Target, 1,4-dihydroxy-6-naphthoate synthase from Marininema halotolerans: MIYDELYCKLFVDANIDFDQLVNIITKKTNGKKGFFGSITTNCCDMSLMTNDDYNCIKKHTKGKGSFLYFRYFLEIDPVESCAQATYIDEIGKLLQSLDSSGFRAVAACDFEEELPNQGFFL

Starting design, an 88-residue minibinder: EIYIDEEDKEKIKPIRKKLRKFLRFLKKNGLIKEFDKILSDKEIAEKFGFNDKDIKVAKDFWEKYIKGSPKSYSTDFMISDYRLKYLQ

The site spanned several target strands and their neighboring loops and helices. It offered acidic side chains (D4, E5, D53, E75, D77, E112), a basic K9, and nonpolar surfaces around M49, F67 and L68. The binder approached it mainly with helix 2 and its C-terminal helices. Nothing was tested at the bench; all structures and effects on binding are model predictions. Each mutant was built on, and compared with, the best design so far, called the template.

The first mutant was Y82F/R83K. Binder Y82 had hydrogen-bonded to target K9 and packed against F11, L68 and A108, while R83 paired with target D53 and touched L68. Predicted binding was greatly reduced, and no reliable pose emerged. Losing the tyrosine hydroxyl or shortening the basic side chain may have been responsible.

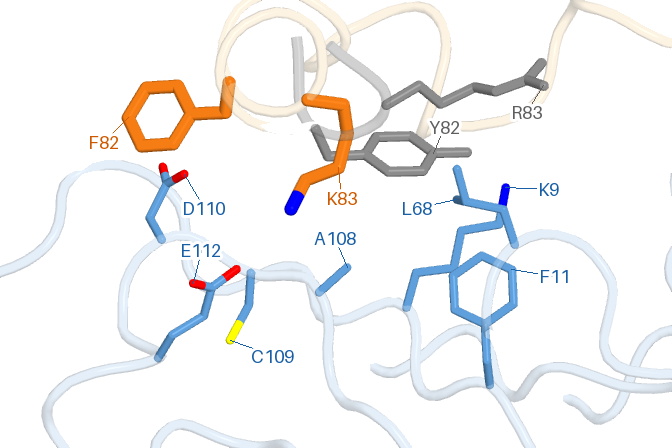
Y82F/R83K overlaid on the template pose near target K9, F11 and L68, with old side chains gray, new ones orange and target residues blue. Here and below, any dashes link polar atoms that lie close in one sampled model; some don't hold up in repeat predictions, and the text doesn't count them.

R16E/R24H changed two arginines of helix 2, which formed salt bridges with target D4 and E5 (from R16) and E75 (from R24). The mutant ranked worse and could not be placed with confidence. Glutamate would face like charges, and histidine is short and mostly neutral.

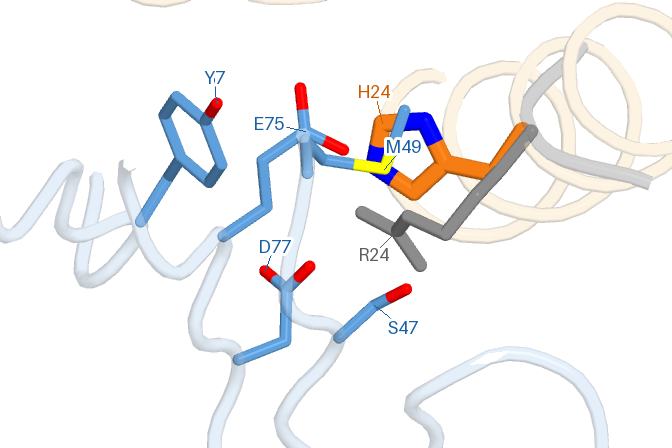
R24H overlaid on the template pose near target S47, M49 and E75.

In K13S/R16Y/K71W, the original residues had paired with target D4, with D4 and E5, and with D53, respectively. The mutant was expected to be a much weaker binder. Its pose was uncertain, plausibly because every swap removed a positive charge facing an acid.

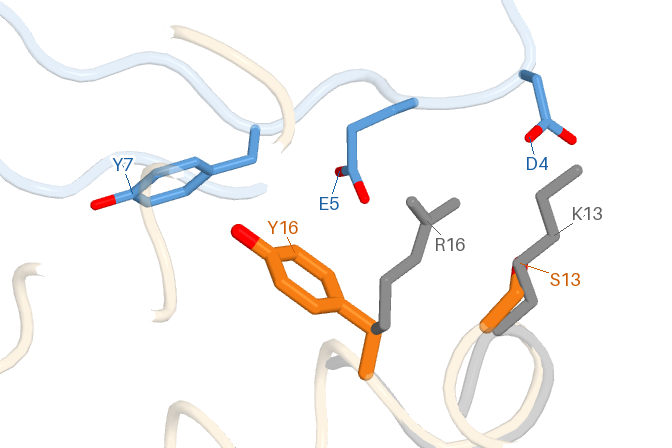
R16Y/K13S overlaid on the template pose near target D4, E5 and Y7.

Next came K28R/M78T/Y86E. Binder K28 hydrogen-bonded to target S47 and the backbone of F36 and L48, M78 had no steady contact, and Y86 lay against target K64, F67 and F120 while hydrogen-bonding to E112. These swaps were predicted to diminish binding, and the pose became unreliable. Arginine may not fit where the lysine tip sat, and glutamate would trade aromatic packing for a like charge near target E112.

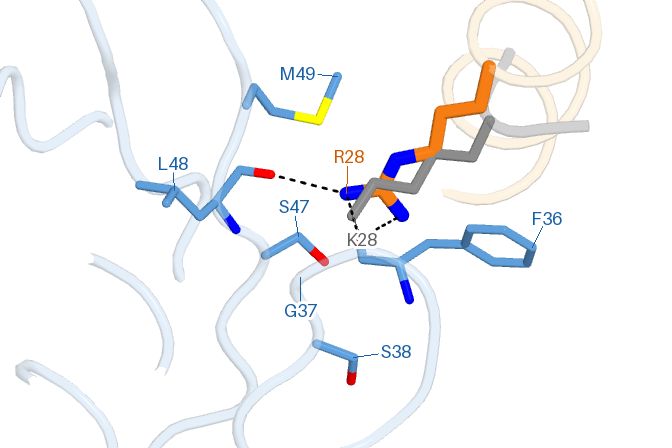
K28R beside target F36, S47, L48 and M49.

D36S/M78T altered residues in helices 3 and 6 that made no lasting contact with the target. It ranked better and became the template. Binder T78 only grazed target E5, and S36 still had no partner. Elsewhere, binder I79 lost its packing on target A108 and R83 its salt bridge with D53, so the contacts did not explain the gain.

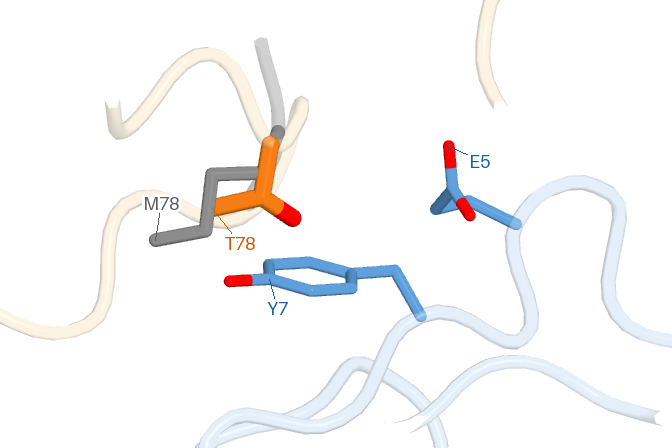
M78T near target E5 and Y7.

K28V/Y82Q/K85N replaced the lysine bonded to the target backbone, the tyrosine lying on target F11, F67, L68 and A108, and the lysine paired with target E112. Predicted binding fell sharply, with no dependable pose. Valine cannot donate side-chain hydrogen bonds, glutamine lacks a ring and asparagine lacks a charge, so any of them could have contributed.

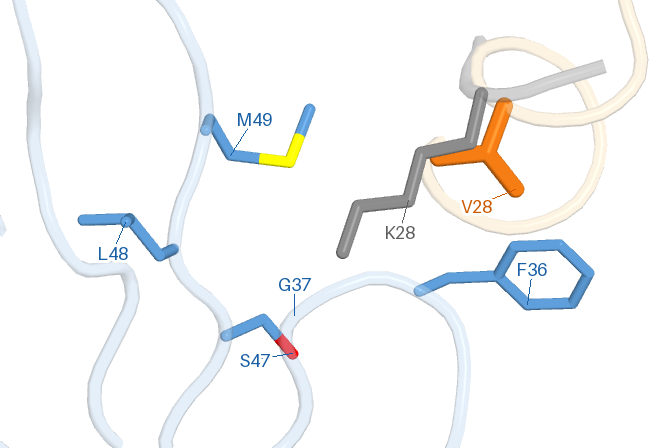
K28V beside target F36, S47 and L48.

Before the swaps K17I/S80L/R83Q, binder K17 paired with target D45 and hydrogen-bonded to the P78 backbone, S80 brushed target D110, and R83 sat near the like-charged target K9. The mutant ranked far worse and had no clear placement. Any relief of repulsion at position 83 was perhaps outweighed by losing the polar contacts of binder K17.

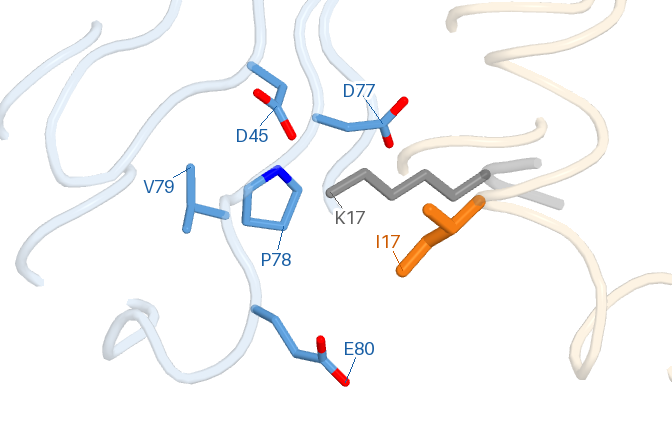
K17I overlaid on the template pose near target D45, D77 and P78.

R16K/K71E/S72L involved the arginine that gripped target D4 and E5, and two loop residues that touched target D52 and hydrogen-bonded to D53, respectively. A weaker binder was predicted. Binder K16 kept only the salt bridge to target E5, and both loop residues lost contact, although R83 regained target D53. Arginine's broad, forked tip probably spans neighboring acids better than lysine's single amine.

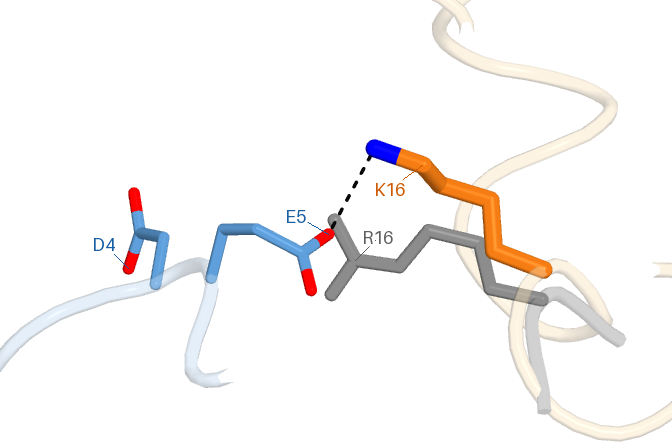
R16K beside target D4 and E5.

K13G/R20K/D76F changed binder residues that formed salt bridges with target D4, with E5 and D77, and with K9, respectively. Predicted binding was much reduced, and the pose was unresolved. Two swaps erased complementary charges, and glycine may also have loosened helix 1.

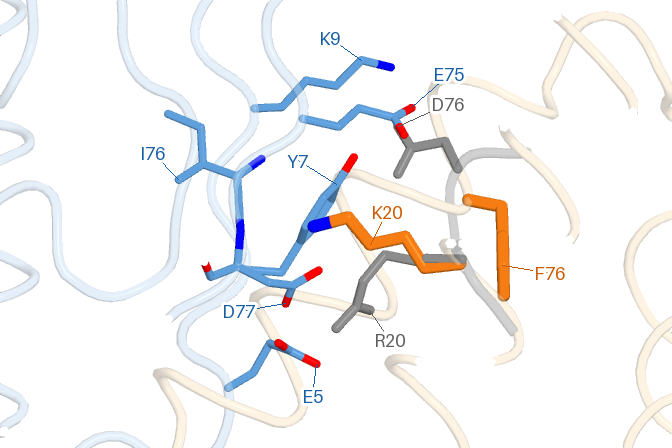
R20K/D76F overlaid on the template pose near target E5, K9 and D77.

In K13R/K27S/I79N, binder K13 had paired with target D4, K27 had rested on target M49 and paired with D52, and I79 had skimmed target E5. This combination ranked far worse, without a trustworthy pose. Serine would lack the reach and charge of lysine, though the other swaps could also have mattered.

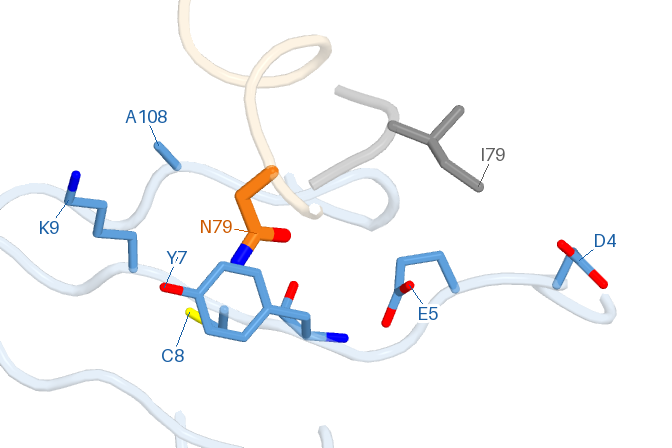
I79N overlaid on the template pose near target E5, Y7 and A108.

R20Q/Y82F/Y86K altered the arginine bridging target E5 and D77 and both tyrosines that packed around target F67. It was predicted to diminish binding greatly and could not be reliably positioned. Lost charge at position 20 and lost aromatic packing at 86 were plausible causes. Y82F had now appeared in two poorly ranked mutants, but never alone.

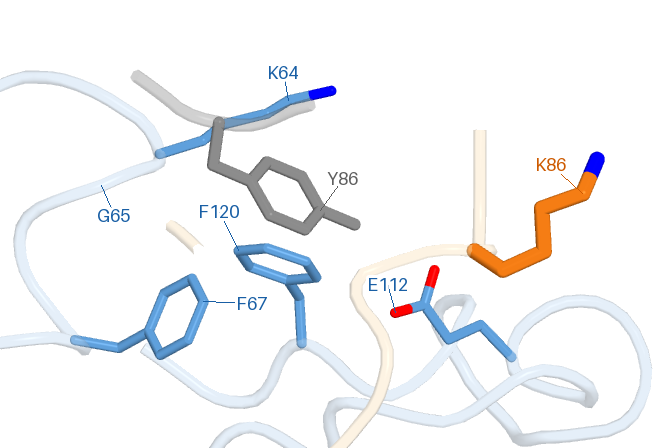
Y86K overlaid on the template pose near target K64, F67 and F120.

K27E/K28Y/L87W replaced the adjacent lysines over target M49 and the leucine resting on target L68. The expected result was a far weaker binder, and its pose was doubtful. Glutamate at 27 would likely repel target D52, while the large rings might crowd surfaces that had suited slimmer side chains.

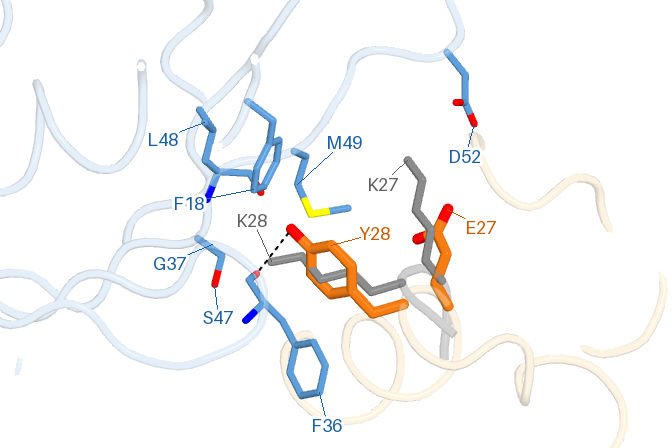
K28Y/K27E near target F36, M49 and D52.

With R16I/R20M/L87D, the swaps fell on the arginines facing target D4, E5 and D77, and again on the leucine against target L68. The mutant ranked far worse, and no convincing pose was found. It presumably mismatched both surfaces, offering nonpolar groups to acids and a charge to a nonpolar patch.

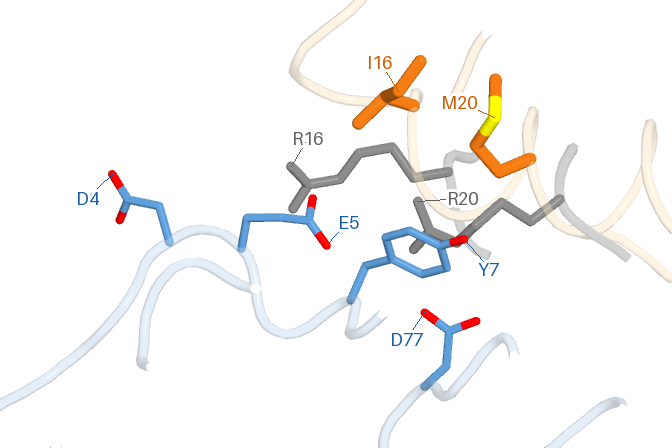
R16I/R20M near target D4, E5 and D77.

R16W/K85S changed residues at separate ends of the interface, paired with target D4 and E5 and with target E112. Predicted binding dropped steeply, leaving the placement uncertain. Neither tryptophan nor serine can form a salt bridge, which probably weakened both anchor points.

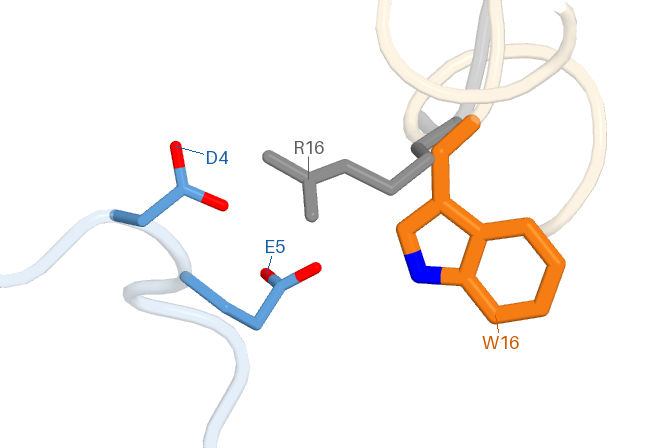
R16W overlaid on the template pose near target D4 and E5.

In T78F/S80E/L84K, binder T78 and S80 had only brushed target E5 and D110, and L84 had no steady partner. Predicted binding was improved, and this mutant became the template. Binder F78 lightly touched target E5, Y7 and D110, E80 made a backbone hydrogen bond with D110, and K84 remained free. Binder I79 now packed on target A108 and C109, and R83 no longer sat close to target K9. The segment may have settled more snugly, though no single swap could be credited.

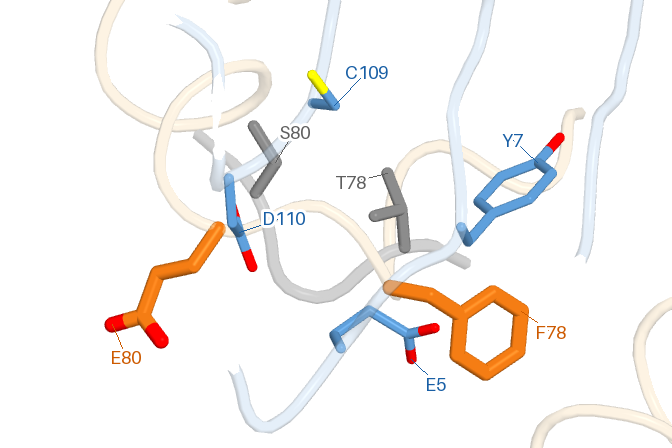
T78F/S80E near target E5, Y7, C109 and D110.

K27W/K28H/K85Y exchanged lysines that had bonded to target D52, to S47 and the F36 backbone, and to E112, respectively. It ranked far worse and gave no secure pose. The rings would supply bulk but probably could not reproduce the flexible reach and charged tips of the lysines.

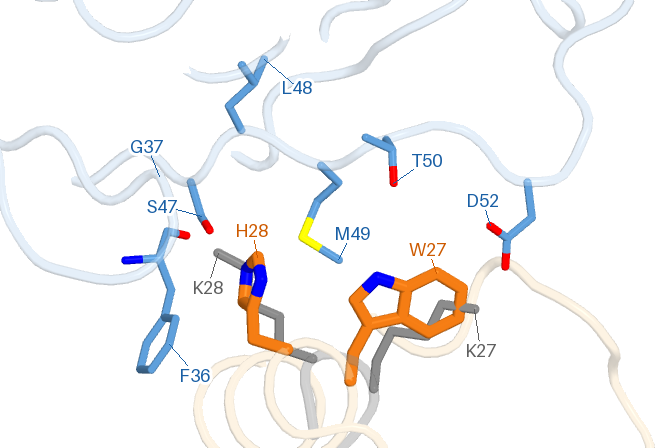
K28H/K27W near target F36, S47, M49 and D52.

K53E/Y73R/I79L changed two binder residues without steady contacts, in helix 5 and a loop, along with the isoleucine lying on target Y7, A108 and C109. It was predicted to boost binding greatly and became the template. Binder R73 formed a salt bridge with target D53, L79 packed on target Y7 and K9, and E53 remained without a partner. Binder R24 left target S47 and M49 and gained D77, K27 switched from target D52 to E75, and S72 made a backbone hydrogen bond with target K9. The added charge pairing and repacking probably helped, but their shares were not separable.

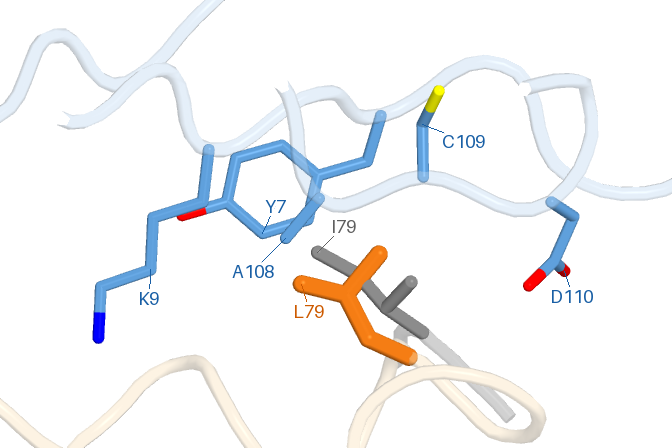
I79L among target Y7, K9, A108 and C109.

R20H/R24N/K85H replaced the arginines paired with target E5, E75 and D77 and the lysine paired with target E112. Predicted binding was greatly reduced, and the pose was indeterminate. Shorter, largely neutral side chains were unlikely to sustain those salt bridges.

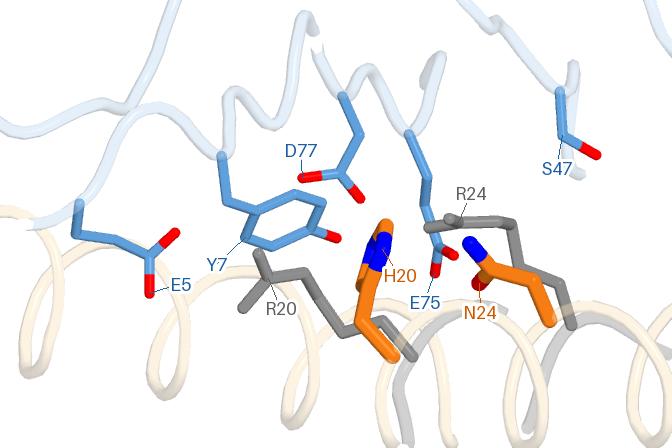
R24N/R20H overlaid on the template pose near target E5, E75 and D77.

In K27L/R73Y/E80F, binder K27 had packed on target M49 and paired with E75, R73 had paired with target D53, and E80 had grazed target D110. The mutant ranked far worse. None of the new residues held a steady contact, and the pose shifted. Binder Y86 gained a hydrogen bond to target E112, but R16 lost its bond to the target D4 backbone and K28 its bonds to F36 and S47. The result was consistent with the charges at 27 and 73 helping to hold the binder in register.

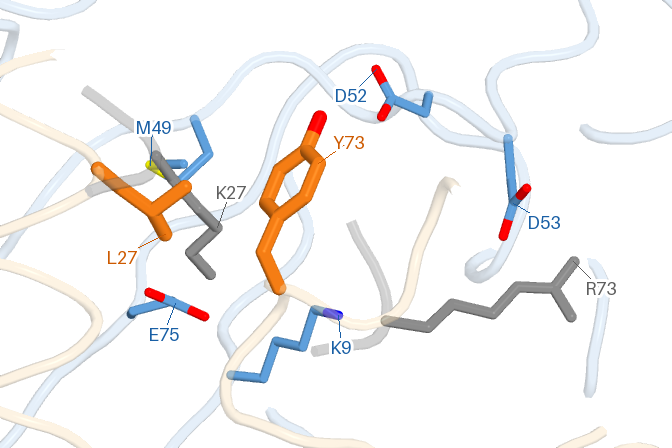
K27L/R73Y near target M49, D53 and E75.

The best design overall carried D36S/K53E/Y73R/M78F/I79L/S80E/L84K. It ranked far better than the start, with a confidently predicted interface.

Its sequence: EIYIDEEDKEKIKPIRKKLRKFLRFLKKNGLIKEFSKILSDKEIAEKFGFNDEDIKVAKDFWEKYIKGSPKSRSTDFFLEDYRKKYLQ

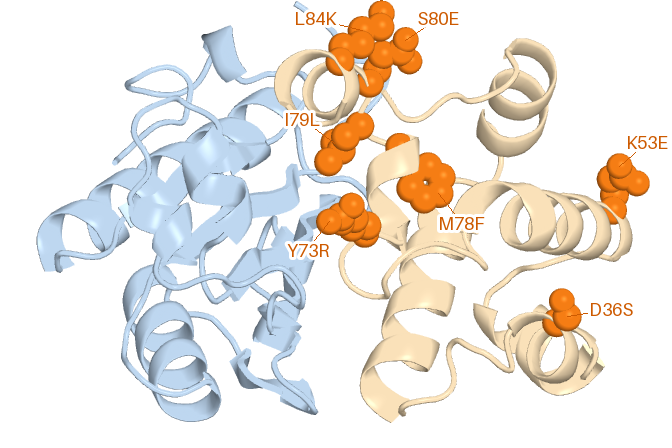
The final complex, with the target pale blue, the binder pale orange and side chains that differ from the start as orange spheres.

For this target, the predictions favored long, basic side chains along binder helix 2: R16 against target D4 and E5, R20 against E5 and D77, R24 against E75 and D77, and K27 against E75. Binder K17 and K28 supplied hydrogen bonds to the target backbone. Further along, binder R73 paired with target D53, K85 with E112, and the acidic D76 with K9, while the small polar S72 and T75 hydrogen-bonded to target D52 and to Y7 and E75, respectively. Nonpolar packing came from binder L79 on target Y7 and K9, and from Y82, Y86 and L87 on the patch around target F67 and L68.

The predictions disfavored neutralizing or reversing those charges and putting polar groups in place of the packing residues. Even exchanges between lysine and arginine at 16, 20 and 28 appeared only in mutants that ranked lower. Because swaps always came in groups, these preferences remained inferences. The predicted gains came from keeping the established salt bridges' side chains and varying uncommitted or nearby packing positions, particularly around binder residues 73 to 80.